The surface this binder covers on the toxin CcdB from Caulobacteraceae runs from an exposed loop and its neighbouring strands to a hydrophobic patch on the C-terminal helix. The binder, a 93-residue minibinder, began with its first and fourth helices making most of the contacts. Nothing here was measured: every structure and every effect on binding is a prediction.

Target sequence: MIRQYDVFNNPGASTRAKVPYVVVLQSHLFEALPTVVIAPLMRLEQSARASKVLVEVEFAGEGLVVNAAFLSHIEHRELGRSRGSLAAYEDDIRRAIDRLFTGF

Starting binder: SKELEEFRKWYLKNWRKGMNEAIKQNPEFKPFLDEVEKMSYEEGLKRLREYAKKHPDRRDLIDLAASRLYYLEYGGGDRDRDRDRDRDRDRDS

In silico complex, binder last:
């Protein structure tokens, strides 16, 4: 079962050095759809600038950035096992997506 | 970097694939999205917000469309070439 804010390995193995994970953003309201909405968790080698649609997080002992500018759908079966959750960052992630939607 | 460029290609491929599936289920969304993509960023977002009021159960489509508009406006978070260019030349650079 895939839950909102579950974190998975980036299915694109060749890009995992810069983008190690993806986080599920869509709730299970669309269980009939075979896809989920995700955003990448990215490594930034230098301090990321504050941005309206970036969320700095700590995951698996590492500082990463959720990038809400890169929302996409992927099929459920492309996700492996859950590596953890960013539910603790729900408010920050919701605000980033809202800024995407409101333009502020 | 080359890896981020490769990720952006993967992102766009999956975005288009998911949107095409959504359009199959909601054919009216195709001409709507085509119209919105031709608008300015602010006007496109306004149109998406109006759509959201009529279709509150389609939040995943709305979020994907907003992300696309953001990508078209800012190049997927590549804002350095647009920030502070011509408008801030009277400041520290």
């Amino acid at each position: 079962m895939i839950r909102q804010y579950d974190v998975f390995n980036n299915p694109g193995a060749s890009t995992r050095a810069k983008v190690p994970y993806v986080v599920v953003l869509q709730s299970h309201l669309f269980e009939a759809l075979p896809t989920v909405v995700i955003a990448p968790l990215m490594r930034l080698e230098q301090s990321a600038r504050a941005s309206k649609v970036l969320v700095e997080v700590e995951f698996a002992g590492e500082g990463l950035v959720v990038n809400a500018a890169f929302l996409s759908h992927i099929e459920h079966r492309e996700l492996g096992r859950s590596r953890g959750s960013l539910a603790a960052y729900e408010d920050d992630i919701r605000r980033a997506i809202d800024r995407l939607f409101t333009g502020f | 970097s080359k890896e981020l460029e490769e990720f952006r290609k993967w992102y766009l491929k999956n975005w288009r694939k998911g949107m095409n599936e959504a359009i199959k289920q909601n054919p009216e969304f195709k001409p709507f999205l085509d119209e919105v993509e031709k608008m300015s960023y602010e006007e496109g977002l306004k149109r998406l917000r109006e759509y959201a009021k009529k279709h509150p159960d389609r939040r995943d489509l709305i979020d994907l469309a907003a992300s696309r508009l953001y990508y078209l406006e800012y190049g997927g978070g590549d804002r350095d070439r647009d920030r502070d260019r011509d408008r801030d030349r009277d400041r520290d650079s």

Each mutant was made from the running best, initially the starting binder.

## Mutant 1: Aromatic side chains

Tyr11→Phe/Gly18→Tyr/Leu45→Phe changed a tyrosine lying against target Phe70, Leu71 and Ser72, plus two residues that only grazed the target. The mutant was a poorer predicted binder. Phe11 kept the same partners, Tyr18 reached a patch including target Phe30 and His73, and Phe45 met target Leu100 and Phe101. Extra contact did not translate into improvement, and the contacts leave the reason unclear.

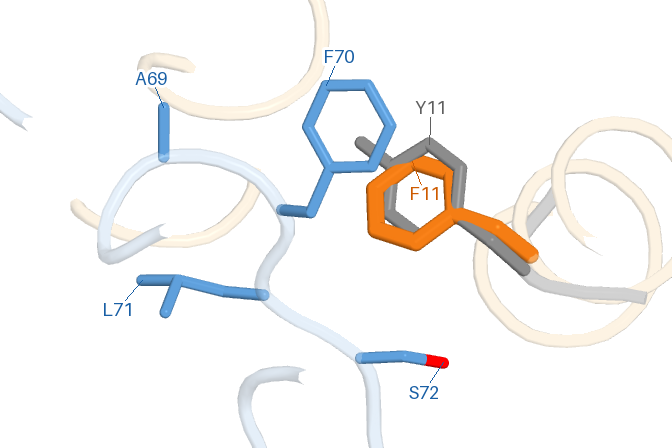
Tyr11→Phe beside target Phe70, Leu71 and Ser72, with the old side chain gray, the new one orange and target residues blue. Dashes in these pictures mark polar contacts in a single prediction; only those that persist from model to model count as bonds in the text.

## Mutant 2: Replacing an acid with a ring

In Leu4→Lys/Leu45→Phe/Asp60→Phe/Leu64→Met, the first two sites were marginal contacts. Asp60 had touched target Gln26 and Phe30, and Leu64 target Leu71, Ser72 and His73. The set was predicted to weaken binding. Phe60 found target Leu29, Phe30, Val37 and His73, but Met64 lost target His73 and binder Arg8 left target Phe70. Those losses may have outweighed the new packing.

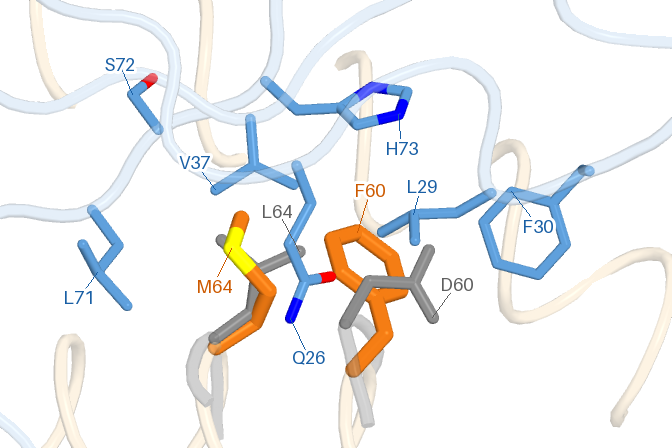
Asp60→Phe/Leu64→Met near target Gln26, Phe30, Val37 and His73.

## Mutant 3: Nonpolar contacts on two helices

Phe7→Gln/Leu64→Phe/Ala66→Val replaced a ring nestled among target Thr15, Val19, Pro40 and Phe70, and enlarged the residues against target Leu71 to His73 and Leu100. Predicted binding was far weaker, and the binder could not be placed reliably. A polar glutamine in that largely nonpolar pocket is a plausible cause, as is crowding along helix 4.

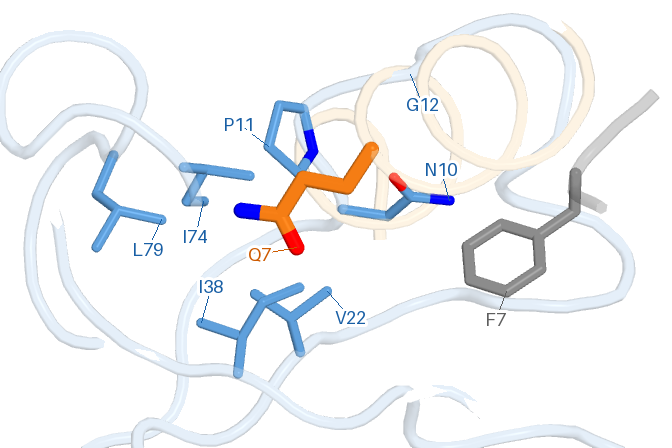
Phe7→Gln, laid onto the earlier design's pose, with target Pro11, Ile38 and Ile74.

## Mutant 4: Lysines outside the interface

Asn20→Lys/Glu42→Lys altered residues with no lasting target contact. The pair was predicted to weaken binding. Neither lysine engaged the target. Elsewhere, binder Lys17 gained a salt bridge to target Glu78 while binder Arg8 lost target Phe70, but these mixed shifts offer no clear explanation.

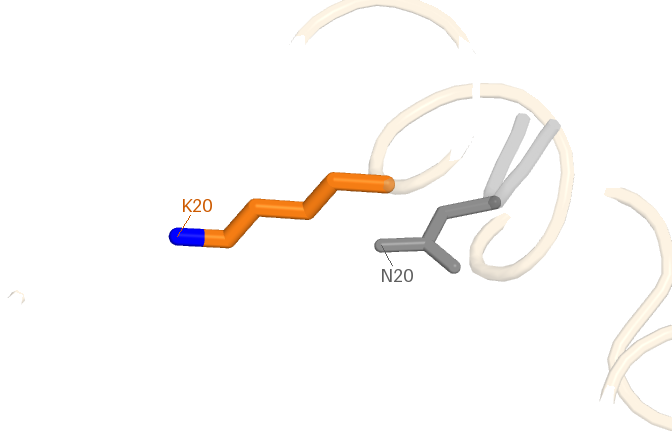
Asn20→Lys, with no target residue close enough to draw.

## Mutant 5: Charges at the interface

Glu3→Lys/Tyr11→Leu/Leu64→Arg changed a glutamate hydrogen-bonded to the backbone of target Ala17 and Lys18, and two residues contacting target Leu71 and Ser72. This was a far poorer predicted binder, with no trustworthy placement. Target Ala17 and Lys18 lie near a helix's start, where free backbone NH groups suit an acid, so lysine may have been a mismatch. Burying Arg64 could also have been costly.

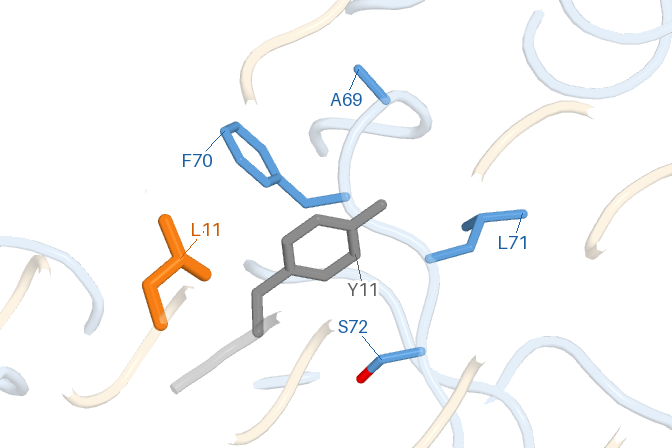
Tyr11→Leu, laid onto the earlier design's pose, beside target Phe70, Leu71 and Ser72.

## Mutant 6: Methionine, arginine and valine

In Leu4→Met/Tyr11→Arg/Asp63→Val, Leu4 had only brushed target Met42, Asp63 had brushed target Leu71 and Ile97, and Tyr11 had rested on target Phe70 to Ser72. The edits were predicted to strengthen binding, and all three entered the running best.

Met4 settled against target Lys18 and Met42. Arg11 stayed on target Phe70 and Ser72, its backbone hydrogen-bonding to the latter, and Val63 met target Ile97 and Phe101. Trading a charge for a nonpolar group beside that hydrophobic patch probably helped, though no edit was tested alone.

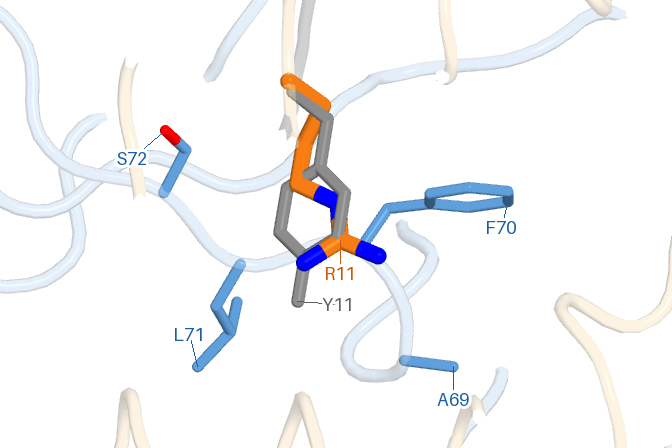
Tyr11→Arg beside target Phe70 and Ser72.

## Mutant 7: Along helix 4

Asp60→Val/Val63→Leu/Ser67→Gly changed the contact with target Gln26, the new packing against target Ile97 and Phe101, and a serine hydrogen-bonded to the target backbone at Ala68, Ala69 and Leu71. Predicted binding weakened. Val60 moved to target His28 and Val37, Leu63 traded its partners for target Leu71, and Gly67 made only faint contact. Losing the serine's hydroxyl and the valine's fit may both have mattered.

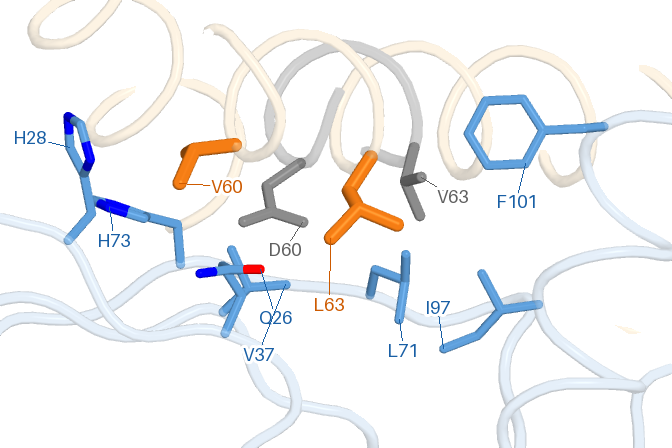
Asp60→Val/Val63→Leu among target His28, Val37, Leu71, Ile97 and Phe101.

## Mutant 8: Across three helices

Before Glu21→Ala/Tyr41→Asp/Asp60→His/Ile62→Leu, Glu21 lay on target Phe30 and Leu33, Tyr41 skimmed target Leu100 and Gly103, Asp60 touched target Gln26, and Ile62 target Phe101. The mutant was a much poorer predicted binder, and its pose shifted. Leu62 kept its partner and Ala21 met target Pro34, but Asp41 lost contact and His60 made little. The shift makes blame hard to assign.

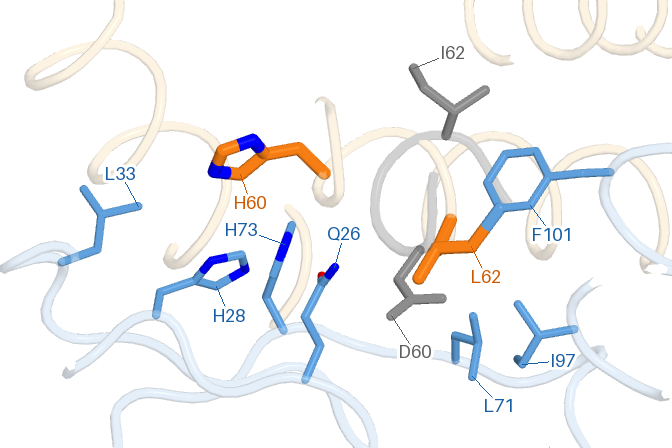
Asp60→His/Ile62→Leu near target Gln26, His73 and Phe101, with the old binder laid onto the new pose.

## Mutant 9: Around target Phe70

Phe7→Met/Tyr71→His changed two rings touching target Phe70, the first also contacting target Thr15, Val19 and Pro40. It was predicted to weaken binding greatly, leaving the bound arrangement uncertain. Methionine is nonpolar, so ring shape may matter at position 7, although His71 could equally be responsible.

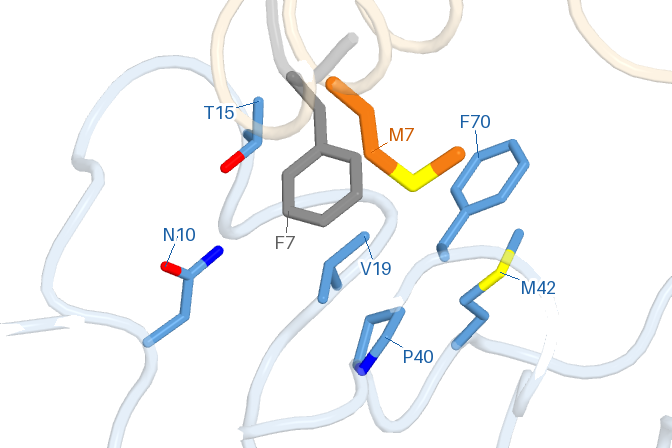
Phe7→Met among target Thr15, Val19, Pro40 and Phe70.

## Mutant 10: Glycines, an arginine and a tyrosine

In Gly18→Val/Arg59→Met/Tyr70→Asn/Gly76→Asp, Gly18 had been a marginal contact. Arg59 had formed a salt bridge with target Asp98, Tyr70 had sat among target Val53, Ala69 and Leu100, and Gly76's backbone had bonded to target Asn67. Predicted binding fell sharply, and no dependable complex emerged. Removing both a salt bridge and a well-packed ring was probably too much.

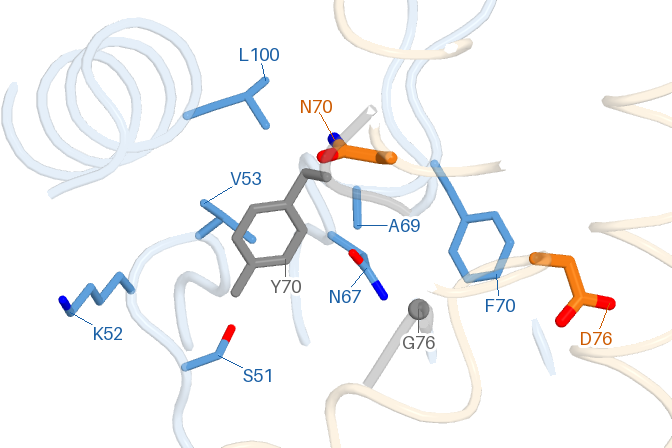
Tyr70→Asn/Gly76→Asp, laid onto the earlier design's pose, near target Val53, Asn67, Ala69 and Leu100.

## Mutant 11: Away from the target

Glu5→Lys/Gly44→Ala involved two residues without steady partners on the target. The mutant was a better predicted binder and became the running best. Neither new residue made lasting contact, but binder Tyr41 reached target Gly103, Val63 reached target Leu71, and Arg49 regained a hydrogen bond to the backbone of target Phe101. Alanine favors helices more than glycine does and may have steadied helix 3, though Lys5 could have contributed.

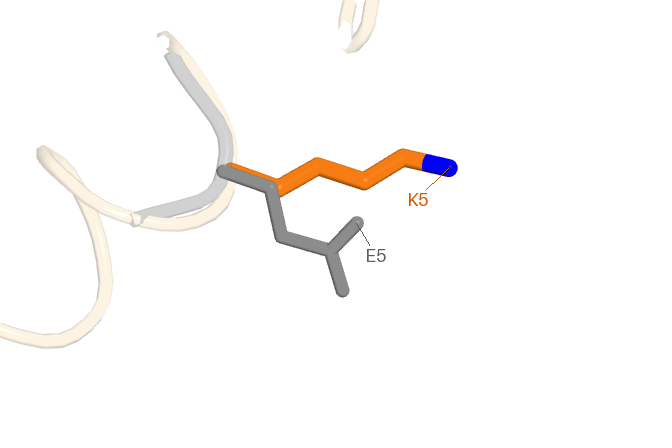
Glu5→Lys, with no target residue near enough to show.

## Mutant 12: Shorter side chains

Phe7→Leu/Glu21→Asp/Ala66→Gly/Arg81→Asn trimmed the ring beside target Val19 and Phe70, a glutamate on target Phe30, an alanine on target Leu100 and Phe101, and a noncontacting arginine. The result was a far poorer predicted binder whose position was unresolved. Leucine may have underfilled the pocket, and glycine may have loosened helix 4.

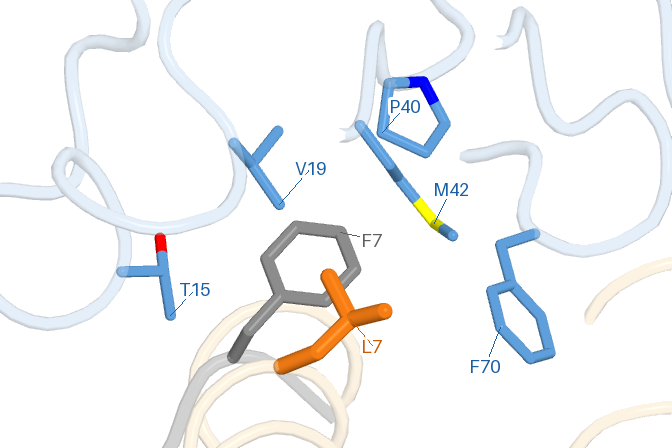
Phe7→Leu among target Val19, Pro40, Met42 and Phe70.

## Mutant 13: A proline in helix 4

In Glu37→Met/Ile62→Val/Leu64→Pro, Glu37 had stood clear of the target, Ile62 had touched target Phe101, and Leu64 had spanned target Val37 and Leu71 to His73. The trio was predicted to strengthen binding and was carried forward.

Met37 stayed clear, Val62 kept target Phe101, and Pro64 rested on target Val37 and His73. Binder Met19 reached target His73, and the backbone of binder Asp60 gained hydrogen bonds to target Gln26 and His73. Proline often disrupts helices, but here, fairly early in one, its compact ring may have allowed a closer approach. Its own contribution was not isolated.

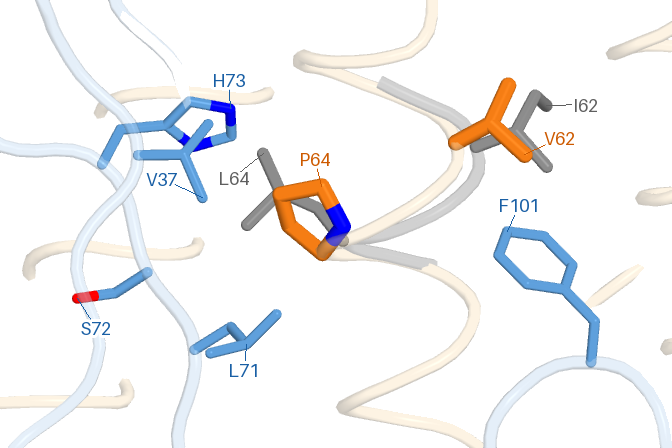
Leu64→Pro/Ile62→Val with target Val37, His73 and Phe101.

## Mutant 14: Loops and helix 3

Of the residues changed in Asn26→Ile/Ser40→Pro/Glu42→Lys/Arg49→Tyr, only Arg49 had a steady partner, leaning on target Phe101 and bonding to its backbone. This was a better predicted binder, and all four edits joined the running best. Tyr49 kept the packing without the hydrogen bond, and the others remained off the interface. Aromatic packing or a stiffer loop might explain the gain. Glu42→Lys had also appeared in mutant 4, a reminder that a group's outcome says little about each member.

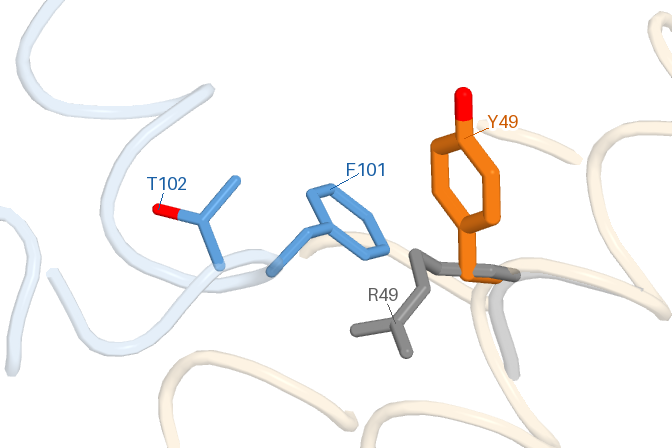
Arg49→Tyr beside target Phe101 and Thr102.

## Mutant 15: Polar side chains

Arg11→Thr/Lys17→Arg/Ser67→Gly changed an arginine on target Phe70 and Ser72, a lysine just reaching target Glu75 and Glu78, and the serine bonded to the target loop's backbone. The set was predicted to weaken binding. Arg17 formed salt bridges with both glutamates, but Thr11 lost target Ser72 and Gly67 lost the hydrogen bonds. The new ion pairs apparently could not repay those losses.

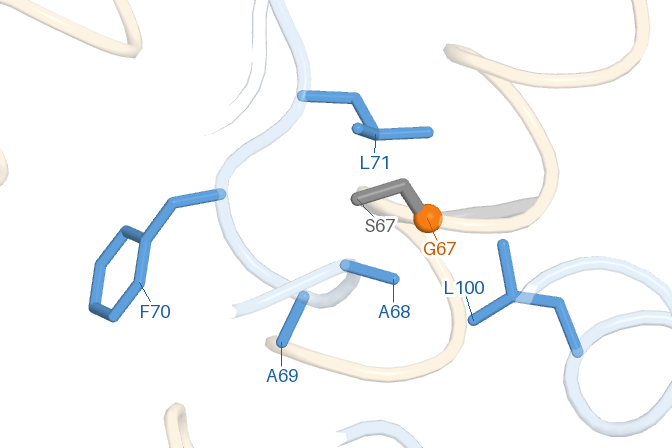
Ser67→Gly beside target Ala68, Ala69, Leu71 and Leu100.

## Mutant 16: A proline in helix 1

In Gly18→Pro/Met19→Arg/Ala22→Met, Gly18 had grazed target His73, Met19 had pressed against it, and Ala22 had touched target Phe30. Binding was predicted to be much weaker, with no reliable docking. A proline this deep into helix 1 may have kinked it, though the other edits could also have spoiled the fit.

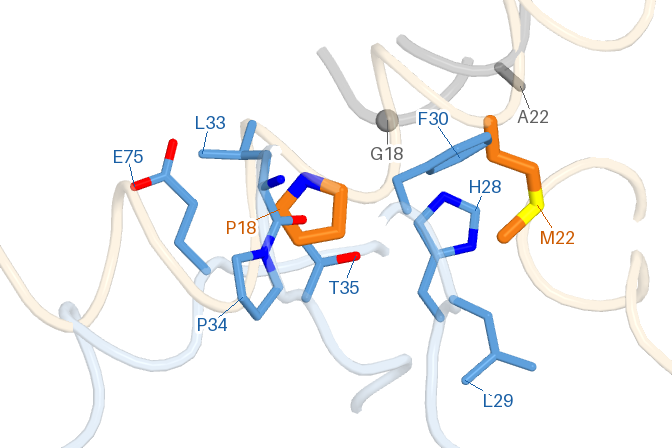
Gly18→Pro/Ala22→Met, laid onto the earlier design's pose, near target Phe30, Leu33 and Glu75.

## Mutant 17: Nonpolar replacements

Met19→Leu/Gln25→Ile/Tyr70→Phe altered the contacts with target His73, with target Phe30, and with target Val53, Ala69 and Leu100, respectively. The mutant was a far poorer predicted binder. Binder Phe70 kept the tyrosine's partners, but Leu19 lost contact, Ile25 moved to target Leu33, and binder Glu21 and Ala22 left target Phe30. That loosening of helix 1 is a likely contributor, though the missing hydroxyl cannot be ruled out.

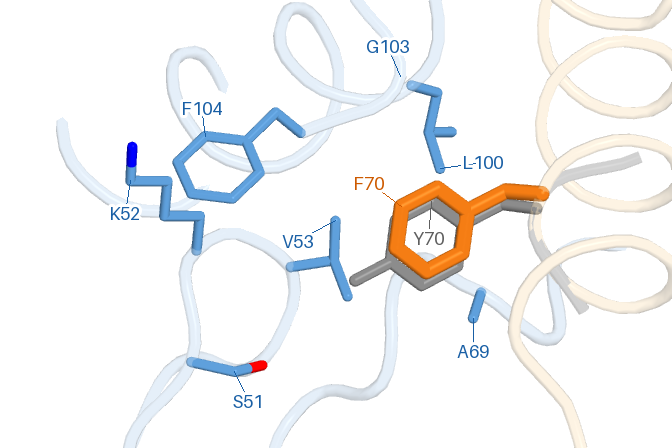
Tyr70→Phe among target Val53, Ala69 and Leu100.

## Mutant 18: Hydrogen-bonding residues

Before Glu6→Ile/Tyr41→Phe/Asp60→Glu/Arg79→Met, Glu6 bonded to target Ser14, Asp60's backbone to target His73, and Arg79 to target Ser47, while Tyr41 skimmed target Leu100. The edits were predicted to weaken binding severely, and the complex could not be modelled with confidence. Ile6 and Met79 lack the polar groups that made those bonds, which may be part of the reason.

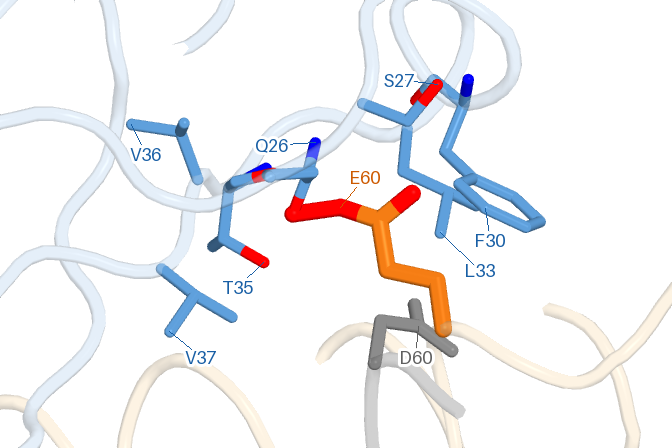
Asp60→Glu near target Gln26, Phe30 and Val37.

## What this target wants

Mutant 14 was the overall best, a far better predicted binder than the start, with a confidently modelled interface. It carried Leu4→Met/Tyr11→Arg/Asp63→Val, Glu5→Lys/Gly44→Ala, Glu37→Met/Ile62→Val/Leu64→Pro and Asn26→Ile/Ser40→Pro/Glu42→Lys/Arg49→Tyr.

Final binder: SKEMKEFRKWRLKNWRKGMNEAIKQIPEFKPFLDEVMKMPYKEALKRLYEYAKKHPDRRDLVVPAASRLYYLEYGGGDRDRDRDRDRDRDRDS

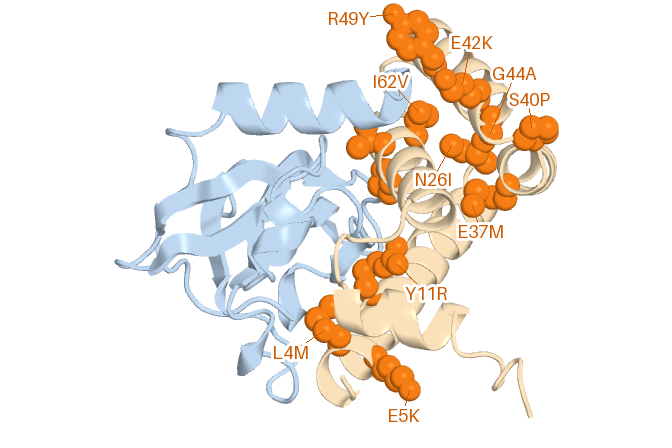
The final complex, with the target pale blue, the binder pale orange and side chains that differ from the start as orange spheres.

Because edits always came in groups, single-position lessons are inferences. The predictions favor surrounding target Phe70 with rings at binder positions 7 and 71 and a long arginine at 11. They also favor binder Ser67 bonding to that loop's backbone, binder Tyr70 against target Val53, Ala69 and Leu100, and an acid at position 3 facing the backbone of target Ala17 and Lys18.

Around target Phe101, they favor compact nonpolar binder residues at 62, 63 and 66, flanked by Leu45 and Tyr49. Near target His73 and Phe30, the preferred binder had Met19, Asp60 and Pro64, with the end of helix 1 lying close.

The predictions argue against replacing binder Phe7 or Asp60, removing the hydroxyl at 67, enlarging position 64, or putting proline deep in helix 1. New contacts were no guarantee of better predicted binding when established ones were lost alongside them.